Student: The target is a deazaflavin-dependent oxidoreductase of the nitroreductase family, from Actinomycetota: MGLRRAAIKTMGRAHRLVYRASGGRVLGRVAGMPVLLLTTTGRRTGTARTTPLTYFRDGDDLLVVGSNGGEERAPGWLLNLRAHPEATVTIGRERHEVTARTAGAEERARLWPAIVATYPGYAAYERRTTRAIPVVVLARARPGG

The starting antibody Fv, numbered sequentially along each chain, is: VH: QVQLQQSRAELARPGASVKMSCKASGYTFTDYVIQWVKQRPGQALEWIGYIDPDDGDTKNNQKFKDKATLTADKSSSTAYMQLSSLTSDDSAVYYCAREGVLTFYWGQGTTLTVSS VL: DIVLTQSPAILSVTPGDSVSLSCRASQSILKFLHWYQQRSHESPRLLITYAKNLSSGIPSRFSGNGSGTDFTLNINSVETEDFGMYFCQQLMTPVQTFGGGTKLEIK

Predicted complex (target, then binder):
């Protein structure tokens, strides 16, 4: 258990380093999906925590899925967003301030079929866990006018 | 109300060790890390490190790796910092602080004086 | 380690003046910067979290802005209780750092 978690952390650190050094040209796609870097605020430390995630688009919004690879435990970035929903996304070399929210049941029902059509593995993850797999909407902060 | 109560001022001789305490109350001790900070008279704050009281994991400033040892006792909700091989450069006020999202609480400080 | 450079080192003002204190990071820290006030013989007091968020109980004459590498603490109409030291802190990396401080003193 501790070795699996340590390995996941190490892979995430390597991915971030390569992604940033290459401006998103290397490891900017995983399994045919585009990848972003999500920087959240550590709920227990207050420090920045950056996680590479595959994402989807819904208009101007970005979507990330809280599957944690099918694990029962919610991913740390999701717990961080629940405590503090303001975050930064990096796509290529561009940074965007976003505010996270969990899609409600109606919105999730609208979004989920396209997500699963692209990556059927998410449906398999959902069958393996007892927790609902949330869809997280990352909305850009918009100017007042 | 969150409080961090630090132990009393210490007077020590060069070469000795001291162990300071930081007792937390008003929140669940294992939910947040405890940070330690050094401040010599008239000087800037220096970050020493933090301890996660849930599992005992630490992150330390490399400068203090062999100087400061951070521990925590869940049963008493108390974090500790031991300073070893004391020199006059270790004379300072030492603060503990609880960091988290949106709220931060500082202890009152423990003054350490190292004199021959 | 990320170096934070505060300027000016000393800022002499008259109560009622408005001032800006600078903190510059050696690399991007996004929004992960806190501002502290420390009066003589007191513990540091958190003023601003994450570059711009006013901490609970802090008067609205304090504000913060900036992101990336350049950050500013503003004090609108300095009051006599505001004299003292001001420090910035970065929380972008697990190894955290503080700036050298700016002393705000009465002219």
């Amino acid at each position: 258990m501790g070795l699996r978690r340590a390995a996941i952390k190490t892979m995430g650190r390597a991915h971030r380093l390569v992604y940033r050094a290459s401006g998103g040209r290397v490891l900017g796609r995983v399994a045919g999906m585009p990848v972003l870097l999500l920087t959240t605020t550590g709920r227990r430390t207050g420090t920045a925590r950056t996680t590479p995630l595959t994402y989807f688009r819904d208009g101007d919004d970005l979507l990330v899925v809280g599957s944690n690879g099918g694990e029962e435990r919610a991913p740390g970035w999701l717990l961080n967003l629940r405590a503090h929903p303001e975050a930064t996304v990096t796509i290529g070399r561009e940074r965007h301030e976003v505010t996270a929210r969990t899609a409600g049941a109606e919105e999730r029902a609208r979004l989920w079929p396209a997500i699963v059509a692209t990556y059927p593995g998410y449906a398999a993850y959902e069958r393996r866990t007892t927790r609902a797999i949330p869809v997280v909407v990352l909305a850009r902060a918009r100017p007042g006018g | 109300q969150v409080q961090l109560q630090q132990s009393r001022a210490e007077l020590a001789r060069p070469g000795a060790s001291v162990k300071m305490s930081c007792k937390a109350s008003g929140y669940t001790f294992t939910d947040y890390v405890i940070q330690w900070v050094k401040q010599r008279p008239g000087q800037a704050l220096e970050w020493i490190g933090y301890i996660d009281p849930d599992d005992g994991d630490t992150k330390n400033n490399q400068k203090f790796k062999d100087k400061a040892t951070l521990t925590a006792d869940k049963s008493s909700s108390t974090a500790y910092m031991q300073l070893s091989s004391l020199t006059s450069d270790d004379s300072a006020v030492y603060y503990c602080a609880r960091e988290g999202v949106l709220t931060f609480y500082w202890g009152q400080g423990t003054t350490l004086t190292v004199s021959s | 380690d990320i170096v934070l450079t505060q300027s000016p080192a000393i800022l002499s003002v008259t109560p009622g003046d408005s001032v800006s204190l600078s903190c510059r990071a050696s690399q991007s820290i996004l929004k992960f910067l806190h501002w502290y006030q420390q009066r003589s013989h007191e513990s540091p007091r958190l003023l601003i979290t994450y570059a711009k968020n006013l901490s609970s109980g802090i008067p609205s004459r304090f504000s913060g802005n900036g992101s990336g590498t350049d950050f500013t603490l503003n004090i609108n109409s300095v009051e006599t209780e505001d004299f003292g030291m001001y420090f910035c802190q970065q929380l972008m990396t697990p190894v955290q750092t503080f700036g050298g401080g700016t002393k705000l003193e009465i002219k």

Tutor: Every structure and outcome here is a computed prediction, with nothing measured in an assay.

Student: Which binds more strongly, the starting template or a variant with light-chain changes L:Lys31Glu, L:Tyr50Thr and L:Gln96Ser?

Tutor: The template, by a wide predicted margin. Its L:Lys31 and L:Tyr50 hydrogen-bond to the backbone of target residues Glu86 and Gly46, respectively, and the tyrosine also rests on target Thr41. L:Gln96 only grazes target Thr47. The variant has no reliable pose, perhaps because glutamate cannot donate that bond and threonine is too short.

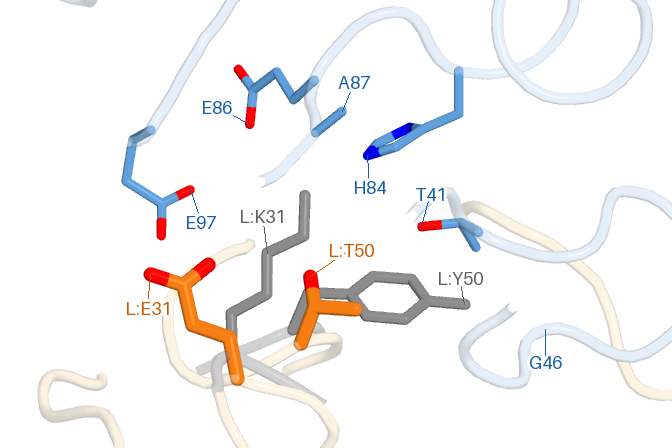
L:Lys31Glu and L:Tyr50Thr overlaid on the earlier pose near Thr41, Gly46 and Glu86, with old side chains gray, new ones orange and target residues blue. These views use one predicted model apiece and draw its polar contacts as dashes; some don't hold up in repeat predictions, and the text doesn't count them.

Student: Would heavy-chain H:Tyr50Arg and H:Asp52Gly, plus L:Leu30Gln, bind less well?

Tutor: Yes, far less well in the prediction, with no dependable pose. In CDR-H2, H:Tyr50 touches Thr45 and H:Asp52 forms a salt bridge with Arg44, both in a target loop. L:Leu30 lies against the target's Thr39, Thr88 and Arg95. Trading an acid for a nearby positive charge plausibly disfavors Arg44.

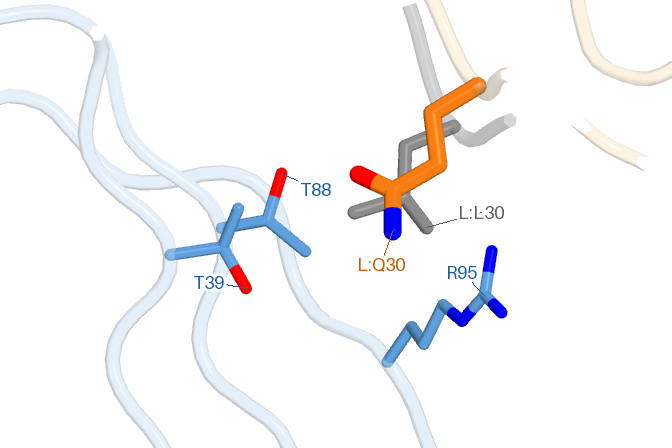
L:Leu30Gln beside target Thr39, Thr88 and Arg95.

Student: Does H:Leu102Lys, in CDR-H3, sacrifice binding strength?

Tutor: No, predicted strength improves, and this becomes the template. Leucine brushes target His84, lysine makes no lasting contact, and H:Val101 loses its packing on target Arg43. These contacts do not explain the gain.

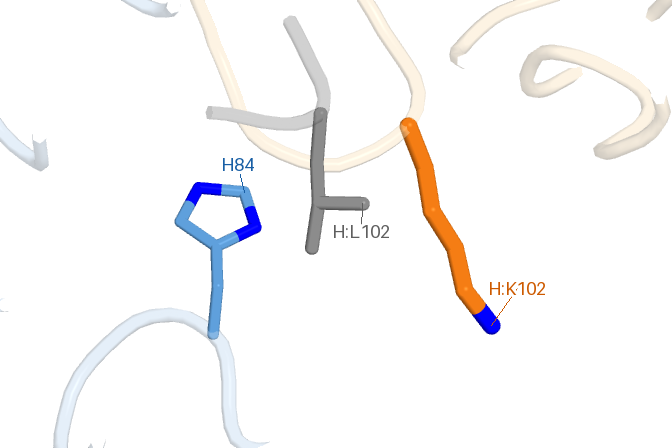
H:Leu102Lys near target His84.

Student: What is your verdict on L:Lys31Arg, L:Phe32Val and L:Leu91Val?

Tutor: Strongly unfavorable; predicted binding plunges and the pose becomes uncertain. L:Lys31 hardly touches the target in this template, but L:Phe32 of CDR-L1 covers target strand residues Thr39, Thr41, Thr47 and Ala48. L:Leu91 of CDR-L3 sits against Gly46 and Thr47 and shares a backbone hydrogen bond with Ala48. Two smaller valines may leave this patch underfilled.

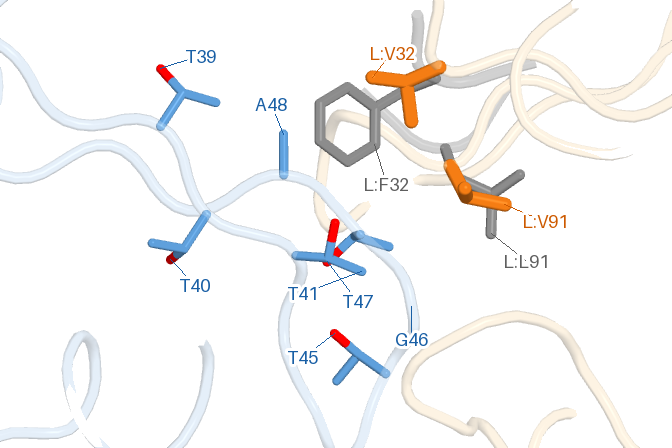
L:Phe32Val and L:Leu91Val overlaid on the earlier pose by target Thr39, Thr41, Thr47 and Ala48.

Student: How does H:Val33Ala with L:Phe32Leu rank against the template?

Tutor: The template appears far stronger, and the variant finds no convincing pose. H:Val33, in CDR-H1, packs against target Arg44 and Thr45 and bonds backbone to backbone with Arg44. Alanine offers less surface and leucine lacks phenylalanine's flat ring, so either could be responsible.

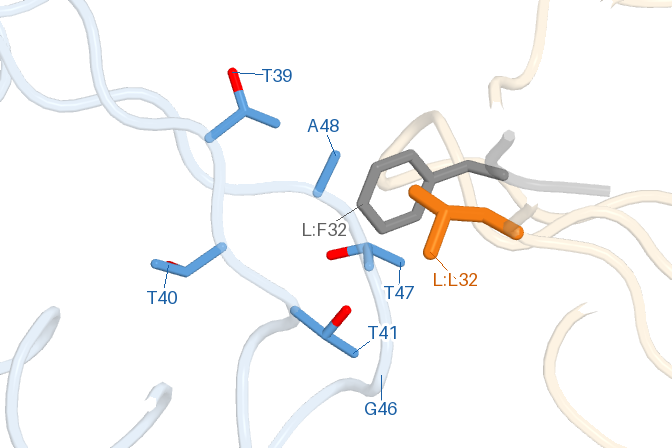
L:Phe32Leu beside target Thr39, Thr41, Thr47 and Ala48.

Student: Would H:Tyr50Glu, L:Phe32Asn and L:Tyr50Leu weaken binding?

Tutor: Yes, severely, the prediction says, leaving no trustworthy pose. This removes three rings: one on target Thr45 and two on Thr41. Leucine also cannot make L:Tyr50's hydrogen bond to Gly46. Broad aromatic faces probably suit these small target side chains.

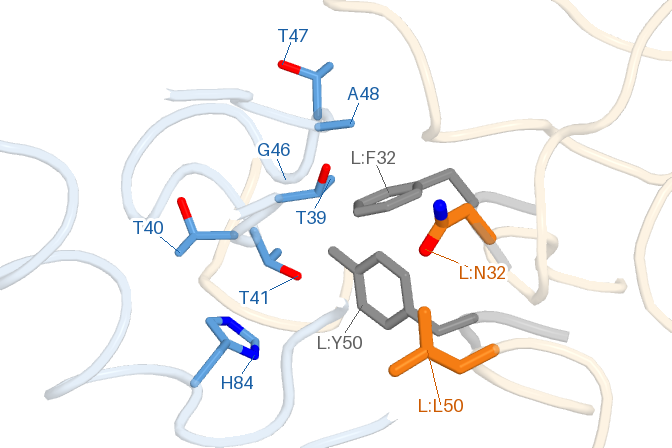
L:Phe32Asn and L:Tyr50Leu overlaid on the earlier pose around target Thr41 and Gly46.

Student: Do H:Val33Ile and L:Ser55Met cost binding strength?

Tutor: Yes, predicted strength falls. Isoleucine still meets target Thr45 but loses both the packing and the backbone bond with Arg44. H:Tyr50 loses Thr45, although H:Val101 gains Thr41 and Arg43. Neither residue at L:55, in CDR-L2, engages the target, so I suspect isoleucine's extra bulk.

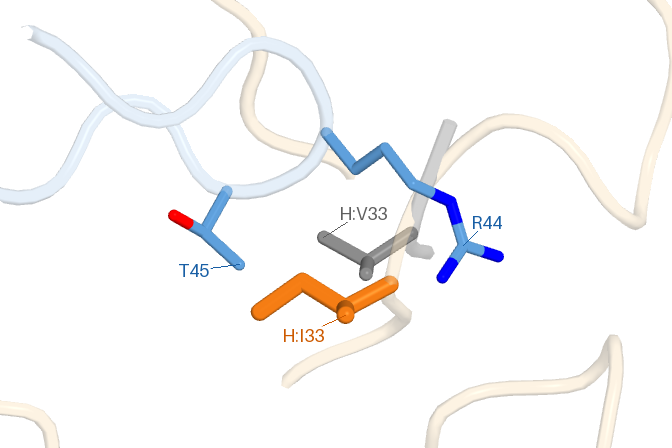
H:Val33Ile beside target Arg44 and Thr45.

Student: How would you judge H:Val101Ala, H:Lys102Asn and L:Pro94Asp?

Tutor: Favorably; predicted binding rises, and all three enter the template. H:Ala101 keeps valine's contact with target His84 and adds a backbone hydrogen bond to it. Where lysine and proline had no steady partners, H:Asn102 bonds to His84 and the backbone of helical Ala83, while L:Asp94 in CDR-L3 pairs with target Arg49. Elsewhere, H:Tyr32 gains Arg44, L:Tyr50 gains His84 and L:Lys31 regains Glu86, while H:Tyr50 loses Thr45. The new polar pairings likely help, but no single change can take the credit.

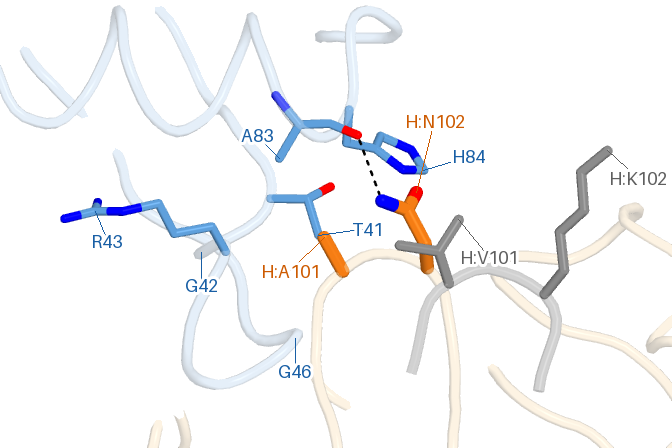
H:Val101Ala and H:Lys102Asn near target Ala83 and His84, with the old binder overlaid on the new pose.

Student: Which is stronger, that template or one with H:Glu99Thr and H:Ala101Ser?

Tutor: The variant is predicted stronger and becomes the template. In CDR-H3, glutamate skims target residues 44 to 46, and threonine only Thr45. H:Ser101 retains the His84 contacts, adds packing on Thr41 and Arg43, and gains a backbone-to-backbone bond with Arg43. A small polar residue seems to fit here, though removing the glutamate may also help.

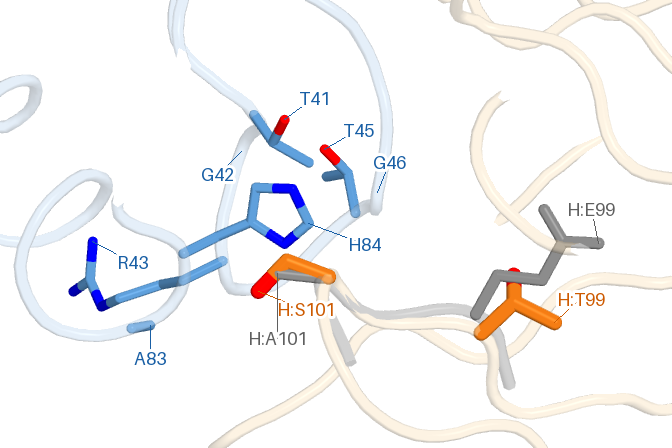
H:Glu99Thr and H:Ala101Ser near target Thr41, Arg43, Thr45 and His84.

Student: Would H:Val33Thr, H:Ser101Asn and L:Leu30Asn bind less well?

Tutor: Yes, computed binding is weaker. H:Thr33 keeps valine's contacts and adds a bond to the target's Arg44 backbone. H:Asn101 bonds to Ala83 but gives up Thr41, Arg43 and the backbone bond to His84. L:Asn30 trades packing on Thr39 and Arg95 for a bond to Thr88. The H:Asp31 bond to Arg44 and the L:Ser28 bond to Arg95 also vanish. The new hydrogen bonds apparently do not repay these losses.

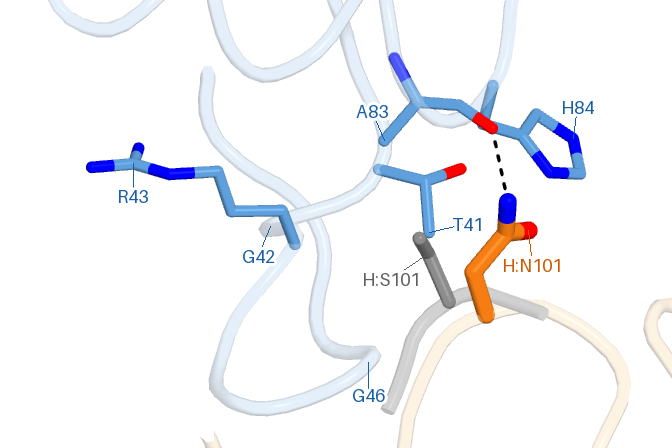
H:Ser101Asn near target Thr41, Arg43, Ala83 and His84.

Student: Do H:Ser101Pro and H:Asn102Arg sacrifice strength?

Tutor: No, predicted strength holds about level, so the template stays. Proline keeps the packing on target Arg43 and both His84 contacts, but loses Thr41 and, lacking an amide hydrogen, the Arg43 backbone bond. Arginine takes over asparagine's bond to Ala83.

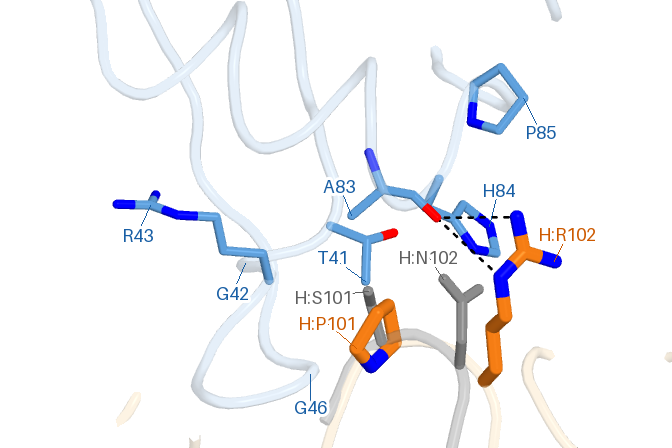
H:Ser101Pro and H:Asn102Arg near target Arg43, Ala83 and His84.

Student: What is the verdict on L:Leu30Val and L:Phe32Asp?

Tutor: Very unfavorable; modelled binding drops sharply, with no credible pose. Valine shortens the side chain lying on target Thr39 and Arg95, and aspartate puts a charge where the ring covered threonines and Ala48. Every replacement of L:Phe32 so far accompanies a large loss, though always alongside other changes.

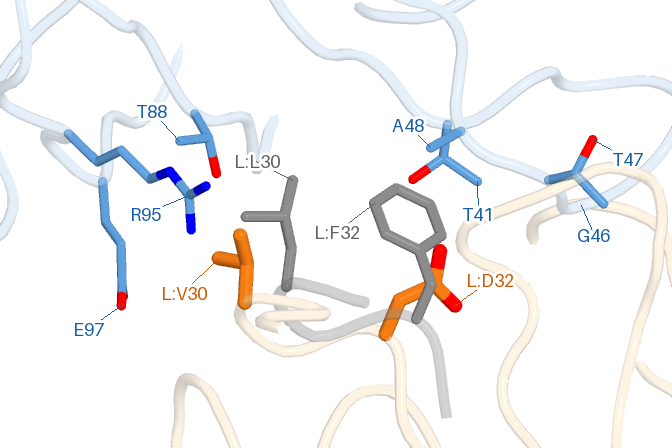
L:Leu30Val and L:Phe32Asp near target Thr41, Thr47, Ala48 and Arg95.

Student: How does H:Asn102Arg alone rank against the template?

Tutor: They look equivalent in the prediction, and the template is kept. Both side chains can donate a hydrogen bond to the target's Ala83 backbone. H:Ser101 loses its backbone bond with Arg43, which suggests that bond is dispensable.

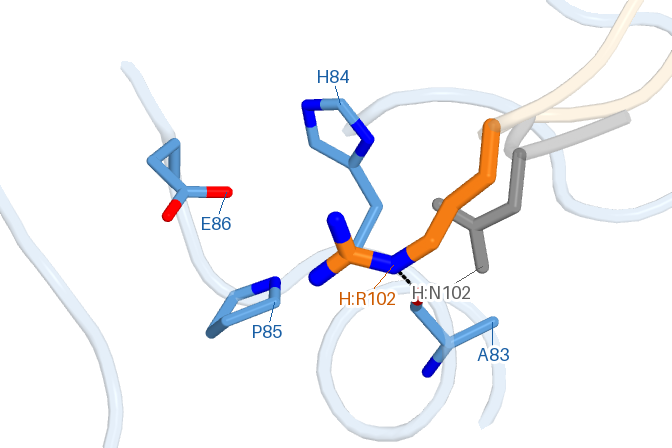
H:Asn102Arg beside target Ala83 and His84.

Student: Would H:Tyr50Phe with H:Gly100Thr bind less well?

Tutor: No, it is expected to bind about as well, and the template stands. Phenylalanine packs on target Thr45, which tyrosine now only grazes, so the hydroxyl seems unnecessary. H:Thr100, like glycine, only skirts the target around Arg43 and Gly46. H:Thr99 gains packing on Thr45, while H:Ser101 again loses its Arg43 backbone bond.

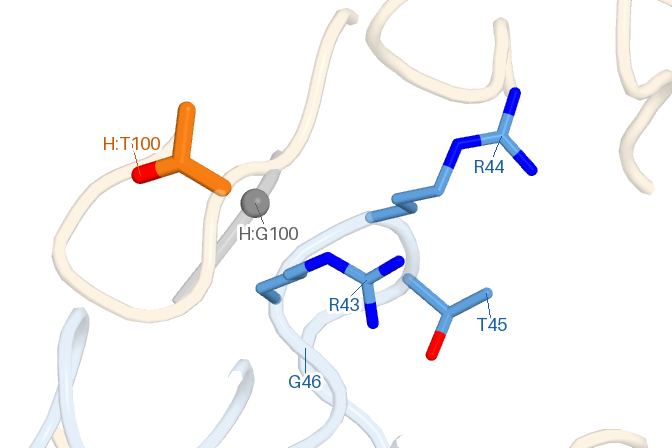
H:Gly100Thr beside target Arg43 through Gly46.

Student: Is strength sacrificed with H:Thr30Asn, H:Tyr32Gly and L:Leu91Phe?

Tutor: Yes, predicted binding weakens. H:Asn30 preserves the backbone bond to target Arg44, but H:Gly32 has no ring to lay against that arginine. L:Phe91 holds Thr47 and Ala48 yet loses Gly46. Backbone bonds from H:Asp31 to Arg44 and from H:Ser101 to Arg43 and His84 also disappear. A looser hold on the target loop is a plausible cause.

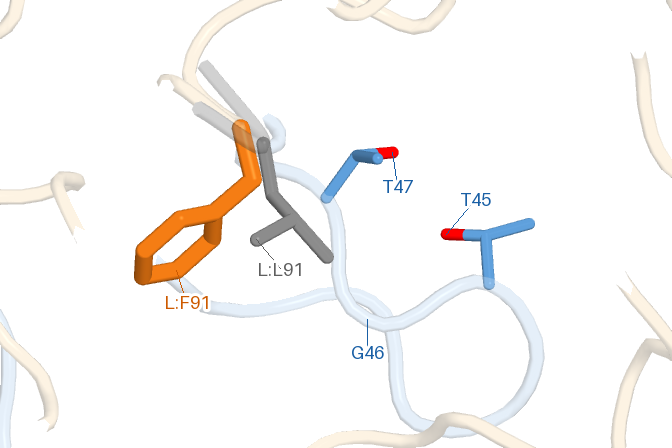
L:Leu91Phe beside target Thr45, Gly46 and Thr47.

Student: Which design is best overall?

Tutor: The template carrying H:Glu99Thr, H:Val101Ser, H:Leu102Asn and L:Pro94Asp. It is predicted to bind far better than the start, with a confidently modelled interface: VH: QVQLQQSRAELARPGASVKMSCKASGYTFTDYVIQWVKQRPGQALEWIGYIDPDDGDTKNNQKFKDKATLTADKSSSTAYMQLSSLTSDDSAVYYCARTGSNTFYWGQGTTLTVSS VL: DIVLTQSPAILSVTPGDSVSLSCRASQSILKFLHWYQQRSHESPRLLITYAKNLSSGIPSRFSGNGSGTDFTLNINSVETEDFGMYFCQQLMTDVQTFGGGTKLEIK

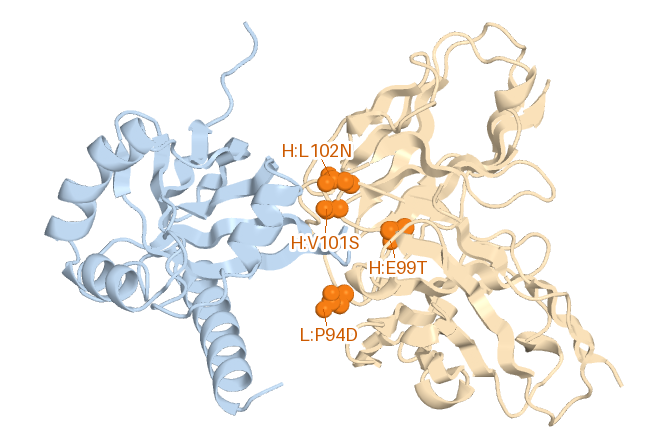
The final complex, with the target pale blue, the binder pale orange and side chains that differ from the start as orange spheres.

Student: What does this target want from a binder?

Tutor: The predictions favor a close grip on its Arg44 loop, with backbone bonds from H:Thr30, H:Asp31 and H:Val33, a ring at H:32 and an acid at H:52. Over the target's threonine-rich strands, they favor aromatic L:Phe32 and L:Tyr50, flanked by leucines at L:30 and L:91. An acid at L:94 complements target Arg49. Near target Ala83 and His84, they favor a compact residue at H:101, serine or proline, and a hydrogen-bond donor at H:102, asparagine or arginine.

They argue against shrinking the light-chain rings, removing the acid beside Arg44, resizing H:Val33 or trading packing for scattered hydrogen bonds. Those warnings all come from combined changes, so each position's share remains an inference.